This site on the GTP pyrophosphokinase rsh from Bacillota poses a problem of mixed chemistry. Acidic loops lie alongside clusters of lysine and arginine, with aromatic and aliphatic side chains scattered among them, so a binder meets both signs of charge and some greasy surface within a short distance.

Target sequence: MEEMRTKEKQILYDQALYEKAYEFAKEKHGTQKRIGGDPYITHPVAVADILKKEGYDIEYQIVALFHDLLEDTDATEDEIRSIAGEEVLQAVKLLTKEKGYDMQTYVTRIRQNPIAYAVKGADRLHNLRTASCTSRHFRQKYITETETWYLSFRPDIPAEVEKLKQTLTDENTDNRFSQASSE

Starting design, a 68-residue minibinder: QPPPPGSDEGVRWAAWHEKRETRYVRWERLERALAAAEAAGDAVLADEIEGAIAEVYDSDSMHVPEEV

Predicted starting complex, target first:
């Protein structure tokens, strides 16, 4: 009984924190769009949902909601720290590519932080699942990058890469002009 | 509200602003060029321009550039 009531209070606290974080991220992404036309906020929400369904704690879900804020918006570190604390801020900073970054260093530091590592893996997974609407050039670039840097981040990434490769194969079969232009 | 210009955060904010403007200008020019190539039926040029557009996108972000 006492343990159940403590669990219920934690769930309500986590839900309130999630809602506050969501509203902040939605406001900051504003009218931004994904390739394919969806509001950009739908991507952070989808990444957070993947982690939530896999049983990750609230901090993981908040980092997922925030993971593009420093990269793509005018959100400040102080705003993120005020909402979700230093641990969340540090993971979001690791996920943010800065001018002159080195990809090996970027990936290595992400792998060393449990929250950043899980969020980056789910981020890559969602993008692989939704990349079929992108150009053939983008899909090929994304496949190459995933195979080079992210293949080991999750056990389900290799299968999603193969599905994305199949979309390129299917288009080549249905479009002789596309095959001819590659020559 | 922008952070103080001399702070580490202010430097990063300014770099982000410049990156966003530069990316948007390049993307918008390429999209116009693609539309023109497609209207002309120039499939070879259209394919080359699509490759250039793919390089404008951050590979970790499927974010369509927007005017600042």
């Amino acid at each position: 009984m006492e343990e159940m009531r403590t669990k219920e209070k934690q769930i309500l606290y986590d839900q309130a924190l999630y809602e506050k974080a969501y509203e902040f991220a939605k406001e900051k992404h504003g009218t931004q769009k994904r390739i394919g036309g969806d509001p950009y906020i739908t991507h952070p929400v989808a990444v957070a949902d993947i982690l939530k369904k896999e049983g990750y704690d609230i901090e993981y879900q908040i980092v997922a909601l925030f993971h593009d804020l420093l990269e793509d918006t005018d959100a400040t570190e102080d705003e993120i720290r005020s909402i979700a604390g230093e641990e969340v801020l540090q993971a979001v900073k690791l996920l943010t590519k800065e001018k002159g970054y080195d990809m090996q260093t970027y990936v290595t530091r992400i792998r060393q932080n449990p929250i950043a590592y899980a969020v980056k893996g789910a981020d890559r997974l969602h993008n692989l699942r939704t990349a079929s609407c992108t150009s053939r050039h983008f899909r090929q670039k994304y496949i190459t990058e995933t195979e080079t840097w992210y293949l080991s981040f999750r056990p389900d990434i290799p299968a999603e890469v193969e599905k994305l490769k199949q979309t390129l194969t299917d288009e080549n079969t249905d479009n002789r002009f596309s095959q001819a232009s590659s020559e | 509200q922008p952070p103080p210009p001399g702070s580490d955060e202010g430097v990063r904010w300014a770099a982000w602003h410049e990156k966003r403007e530069t990316r948007y200008v390049r993307w918008e020019r390429l999209e116009r060029a693609l539309a023109a190539a497609e209207a002309a039926g120039d499939a070879v040029l259209a394919d080359e321009i699509e490759g250039a557009i793919a390089e404008v996108y951050d590979s970790d972000s499927m974010h369509v550039p927007e005017e600042v």

The starting binder laid its first helix against the target's acidic stretch from Glu71 to Asp78, set its second helix beside Arg136 to Phe138, and ran its C-terminal loop past the basic cluster to Gln32 and Ile35. All structures and outcomes here were predicted rather than measured, and real binding may differ. Each design was compared with its parent, the best design up to that point.

## Design 1: position 16

The swap Trp16→Tyr replaced a first-helix residue that lay against the target's Asp72, Thr73 and Asp74 and hydrogen-bonded to the Glu71 backbone. Computed binding was essentially unchanged, and the starting design remained the parent. Tyrosine covered the same residues and bonded to the Asp72 backbone instead, suggesting that either polar aromatic could serve. Elsewhere, the binder's Asp58 lost its salt bridge to the target's Lys97.

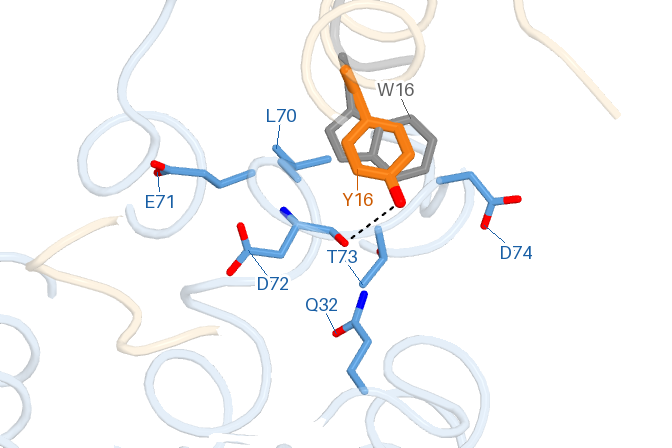
Trp16→Tyr beside the target's Glu71 to Asp74, with the old side chain gray, the new one orange and target residues blue. Only one of the repeated predictions is pictured each time, with dashes for its possible hydrogen bonds; the description keeps to bonds found in a majority of the models.

## Design 2: positions 12 and 54

Arg12→Leu and Ala54→Val altered both helices. Arg12 had formed a salt bridge with the target's Glu77, while Ala54 sat against His137 and Phe138, its backbone bonded to Lys141. The pair was predicted to weaken binding and was dropped. No reliable pose emerged, so the cause could have been the lost charge, crowding by the branched valine, or both.

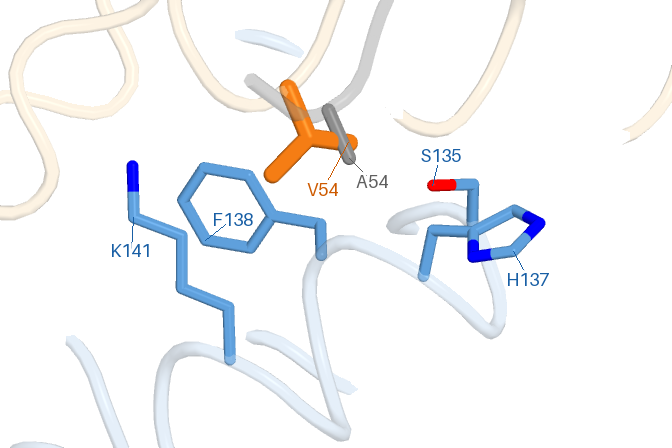
Ala54→Val near the target's His137, Phe138 and Lys141.

## Design 3: positions 58 and 59

Asp58→Leu and Ser59→Met changed neighbors in the binder's loop. Asp58 had paired with the target's Lys97 while lying near the like-charged Glu71, and Ser59 had touched Tyr142 and hydrogen-bonded to Glu145. Predicted affinity held level, and the parent stayed.

Leu58 settled against Phe138, Tyr142 and Glu145, whereas Met59 only grazed Glu71 and Lys97, so the two positions had roughly traded surroundings. The binder's Glu55 also gained a salt bridge to Lys141. These gains may have offset the lost polar contacts.

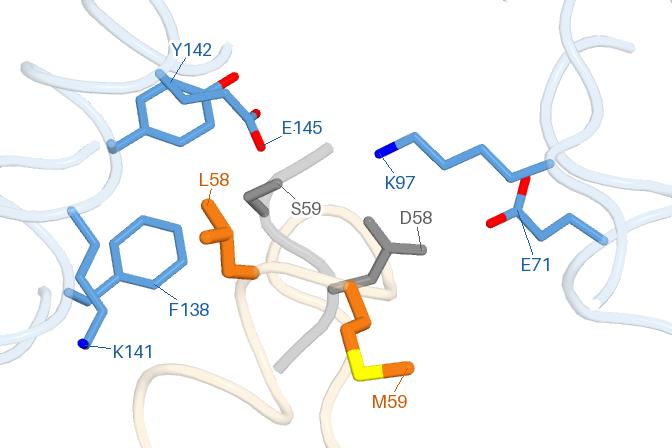
Asp58→Leu and Ser59→Met among the target's Glu71, Lys97, Phe138, Tyr142 and Glu145.

## Design 4: positions 19 and 55

Lys19→Pro removed the first helix's salt bridge to the target's Glu71, and Glu55→Ala shortened a second-helix residue that just brushed Lys141. Computed binding went down, and neither swap was kept. The model found no dependable placement. Proline was the likelier cause, since it disrupts helical hydrogen bonding as well as removing the charge, but it was not tested alone.

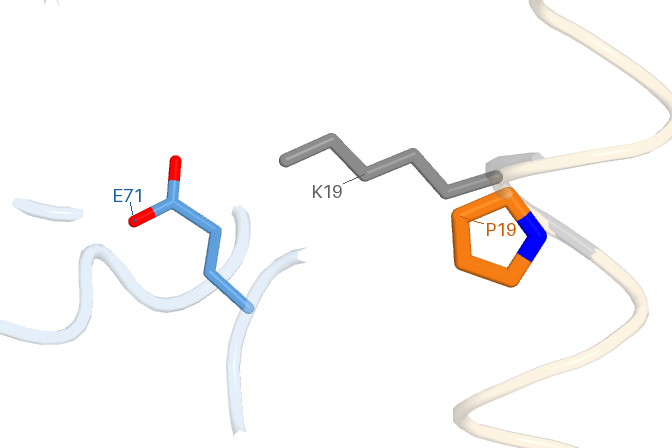
Lys19→Pro opposite the target's Glu71.

## Design 5: position 1

Gln1→Asn shortened the binder's N-terminal residue, which had no lasting contact with the target. The score did not separate this design from the parent, which was retained. Asparagine also stayed clear of the target, as might be expected for a conservative swap at a free end.

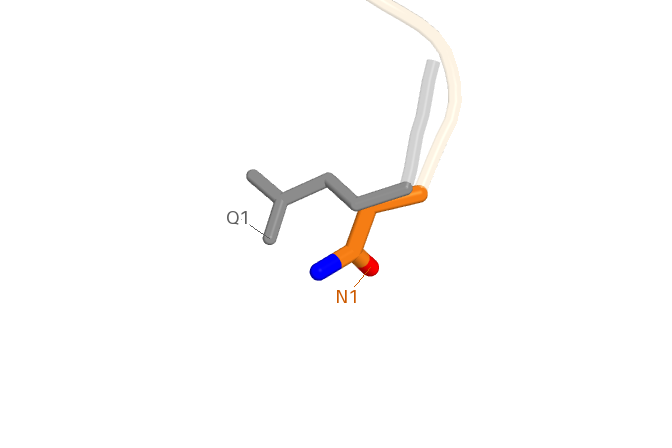
Gln1→Asn, with the old binder laid onto the new pose and no target residue close enough to draw.

## Design 6: position 59

Ser59→Ile replaced the small loop residue that touched the target's Tyr142 and bonded to Glu145. Predicted affinity fell, and the swap was discarded. The pose was too uncertain to read contacts from. Loss of the hydroxyl seems an incomplete explanation, because methionine had been tolerated alongside Leu58. Isoleucine's branching may have constrained the loop, or Leu58 may have compensated in the earlier design.

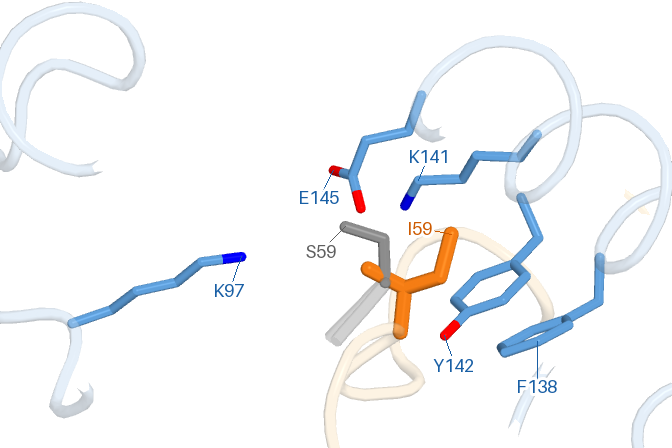
Ser59→Ile near the target's Phe138, Tyr142 and Glu145.

## Design 7: positions 9 and 66

Glu9→Asp and Glu66→Gln lay at opposite ends of the interface. Glu9 had rested on the target's Thr76 and Glu77, bonding to the Glu77 backbone near the like-charged Asp78, and Glu66 had leaned on Gln32. Computed binding hardly moved, so the parent stood.

Asp9 added a hydrogen bond to the Asp78 backbone but sat close to the charges of both Glu77 and Asp78. Gln66 kept Gln32 and bonded to the Thr31 backbone. Added repulsion may have cancelled the added bonds.

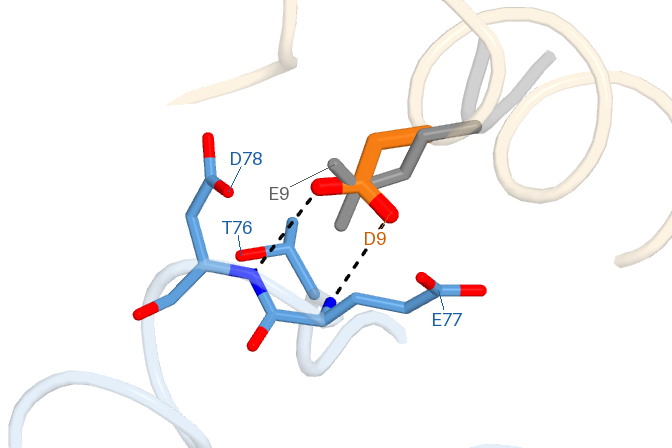
Glu9→Asp beside the target's Thr76, Glu77 and Asp78.

## Design 8: positions 43 and 58

Ala43→Lys changed a second-helix residue with no consistent target contact, and Asp58→Ala removed the loop's acidic partner for the target's Lys97. Together they were predicted to impair binding and were not carried forward. No trustworthy pose was available to explain this. Asp58's salt bridge had vanished in other designs without penalty, so its loss alone was an unlikely cause.

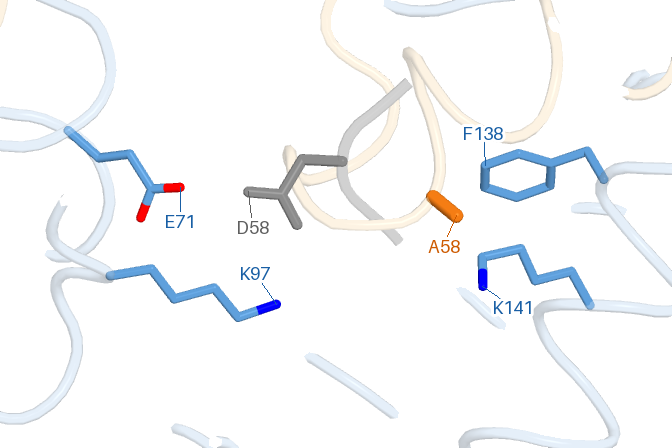
Asp58→Ala near the target's Glu71, Lys97, Phe138 and Lys141.

## Design 9: positions 55 and 63

Glu55→Ser shortened the residue at the fringe of the target's Lys141, and His63→Gln replaced a loop residue nestled against Gln32 and Tyr40. Predicted affinity stayed about the same, leaving the parent in place. Ser55 remained marginal. Gln63 preserved the packing and added hydrogen bonds to Gln32 and Asp72, though the binder's Glu9 and Asp58 lost contacts. Exposed hydrogen bonds compete with water, which may explain the lack of gain.

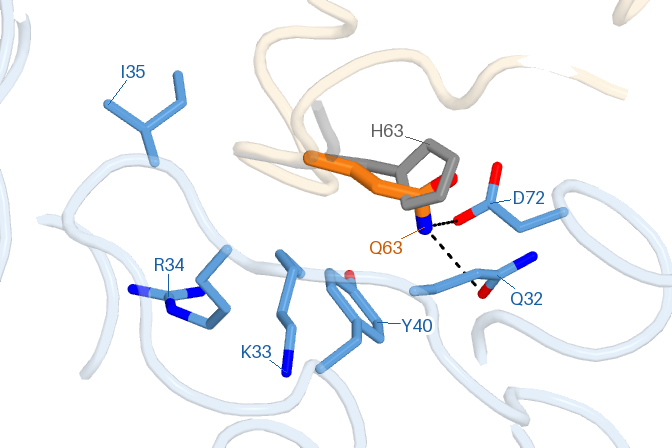
His63→Gln among the target's Gln32, Tyr40 and Asp72.

## Design 10: position 66

Glu66→Leu put a hydrocarbon side chain where glutamate had touched the target's Gln32, near the binder's C-terminus. The design was inferior by the score and was set aside. It yielded no well-defined complex. Since glutamine had been tolerated in design 7, this position may have needed polarity more than negative charge.

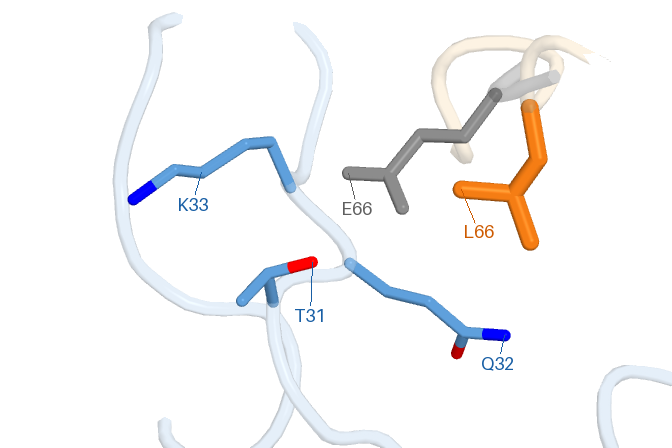
Glu66→Leu near the target's Thr31, Gln32 and Lys33.

## Design 11: position 63

His63→Leu exchanged the imidazole lying against the target's Gln32 and Tyr40 for an aliphatic group. This swap was predicted to strengthen binding, and the design became the parent. Leucine kept both contacts and also reached Asp72, while the binder's Glu66 gained a hydrogen bond to Thr31. Leucine probably fitted against the tyrosine ring at a lower cost in shed water than histidine or glutamine.

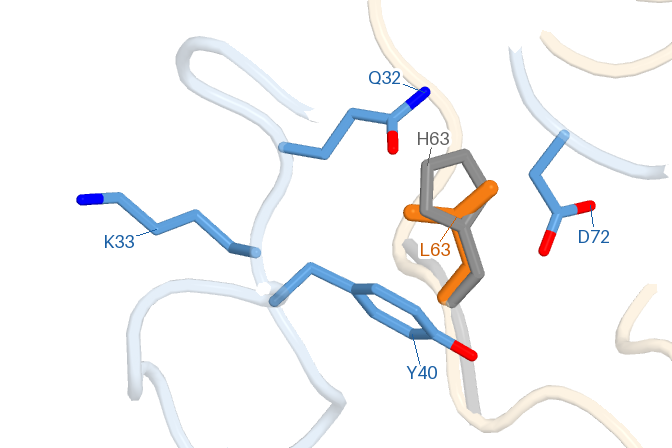
His63→Leu among the target's Gln32, Tyr40 and Asp72.

## Design 12: position 47

Asp47→Met replaced a second-helix residue that formed a salt bridge with the target's Arg136 and hydrogen-bonded to His137. Computed binding went down, and the Leu63 parent was kept. Methionine made only glancing contact with His137 and none with Arg136. The carboxylate had apparently anchored this helix in a way that a nonpolar chain could not.

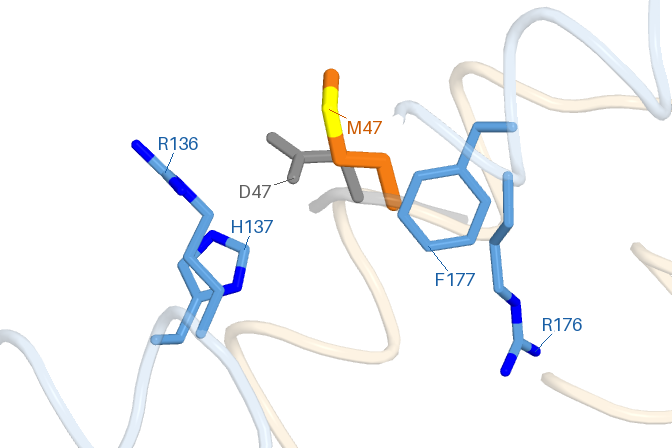
Asp47→Met beside the target's Arg136 and His137.

## Design 13: positions 55 and 60

Glu55→Gln neutralized the residue skimming the target's Lys141. Asp60→Tyr replaced a loop residue that formed salt bridges with Lys97, Lys120 and Arg124, with a backbone hydrogen bond to Asn127. Predicted affinity fell, and both swaps were abandoned.

Gln55 stayed peripheral, but Tyr60 left the basic cluster for Lys141, Tyr142 and Glu145, and the binder's Ser59 lost its packing on Tyr142. Losing the aspartate was the probable cause, although the pairing prevented a firm assignment.

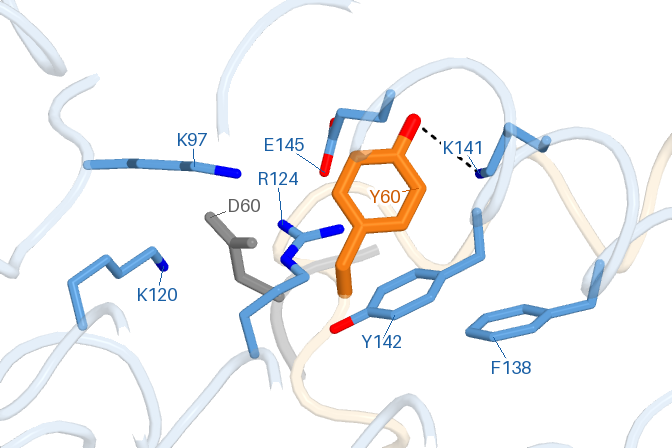
Asp60→Tyr among the target's Lys97, Lys120, Arg124, Lys141, Tyr142 and Glu145.

## Design 14: position 63

Leu63→Phe enlarged the residue touching the target's Gln32, Tyr40 and Asp72. The swap was predicted to weaken binding, so leucine stayed. Phenylalanine held Tyr40 and Asp72 but lost Gln32, and the binder's Asp58 came close to the like-charged Asp72. Shape seemed to matter as well as hydrophobicity, with the flat ring fitting less well.

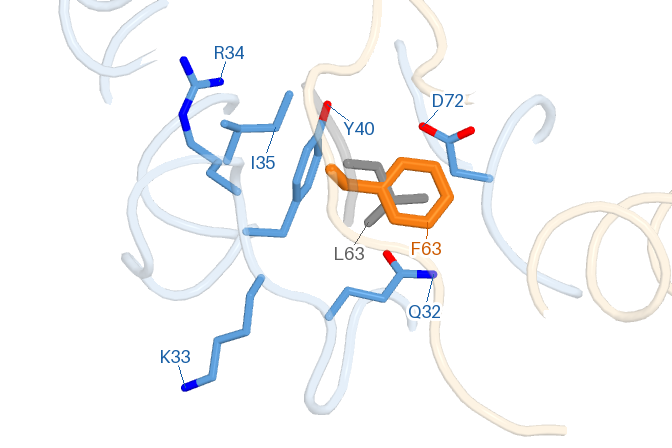
Leu63→Phe among the target's Gln32, Tyr40 and Asp72.

## Design 15: positions 16 and 66

Trp16→Arg and Glu66→Thr came together. In the parent, Trp16 lay along the target's Asp72 to Asp74 and bonded to the backbone there, while Glu66 touched Gln32 and hydrogen-bonded to Thr31 and the Gln32 backbone. Predicted affinity rose sharply, and this design took over as the parent.

Arg16 reached a different patch, forming a salt bridge with Glu98 and a hydrogen bond to the Leu70 backbone, and packing against both residues. The binder's Arg12 regained its salt bridge to Glu77, and its Pro3 met Thr76. Thr66 retained only the packing on Gln32. A better charge match between the first helix and this acidic surface was the plausible source of the gain, but neither swap was tested alone.

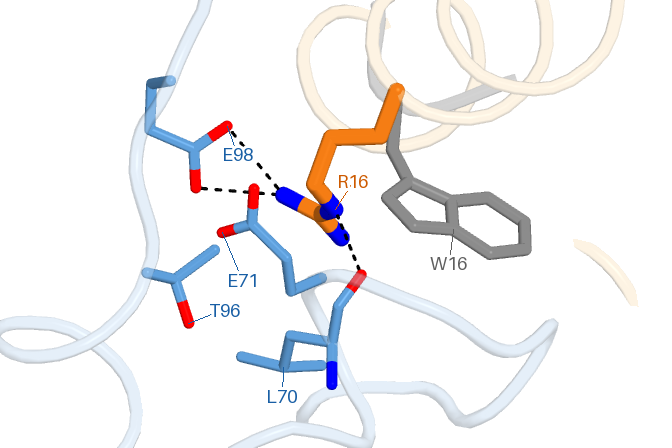
Trp16→Arg near the target's Leu70, Glu71 and Glu98, with the old binder laid onto the new pose.

## Design 16: positions 61 and 63

Ser61→Met lengthened a loop residue that lightly touched the target's Tyr40 and Asp72, and Leu63→His restored the original side chain where leucine met Gln32, Tyr40 and Asp72. The pair was inferior by the score and was not adopted. Met61 found no stable partner. His63 bonded to Asp72 but lost Gln32, and the binder's Val64 no longer packed against Lys33. This agreed with the earlier preference for leucine, though methionine may have contributed.

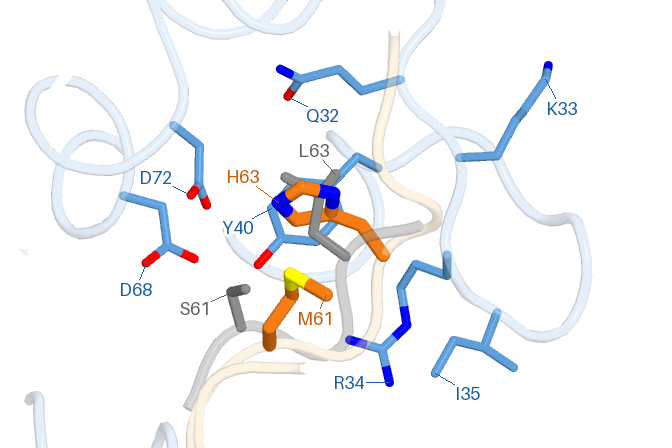
Leu63→His and Ser61→Met near the target's Gln32, Lys33, Tyr40 and Asp72.

## What the target favored

Design 15 was the best overall. It carried Trp16→Arg, His63→Leu and Glu66→Thr, had a confidently modelled interface, and was predicted to bind far better than the start.

Final sequence: QPPPPGSDEGVRWAARHEKRETRYVRWERLERALAAAEAAGDAVLADEIEGAIAEVYDSDSMLVPTEV

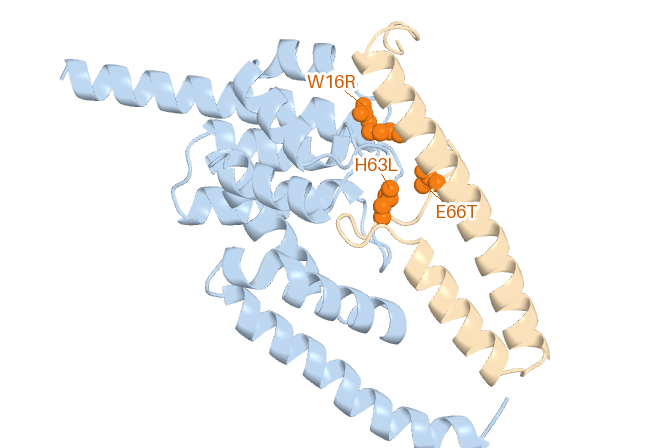
The final complex, with the target pale blue, the binder pale orange and the side chains that differ from the start as orange spheres.

The predictions favored matching charge patch by patch. On the first helix, the binder's Arg12, Arg16 and Lys19 paired with the target's Glu77, Glu98 and Glu71. The basic patches suited aspartate, with Asp47 facing Arg136 and Asp60 facing Lys97, Lys120 and Arg124.

Between these charged anchors, the binder's Ala54, Tyr57 and Met62 covered the target's Phe138, and Met62 and Val64 paired backbone to backbone with Ile35 and Lys33. Of these, only Ala54 was varied, so their importance was inferred from structure. The clearest isolated gain came from a medium-sized aliphatic residue at binder position 63, against the target's Gln32 and Tyr40. Polar residues suited position 66, while positions 1 and 55 appeared permissive.

The predictions argued against methionine at binder position 47, isoleucine at 59, phenylalanine at 63 and leucine at 66. Less certainly, because they came in pairs, the swaps also counted against replacing Arg12 or Asp60, enlarging Ala54, or placing proline within the first helix.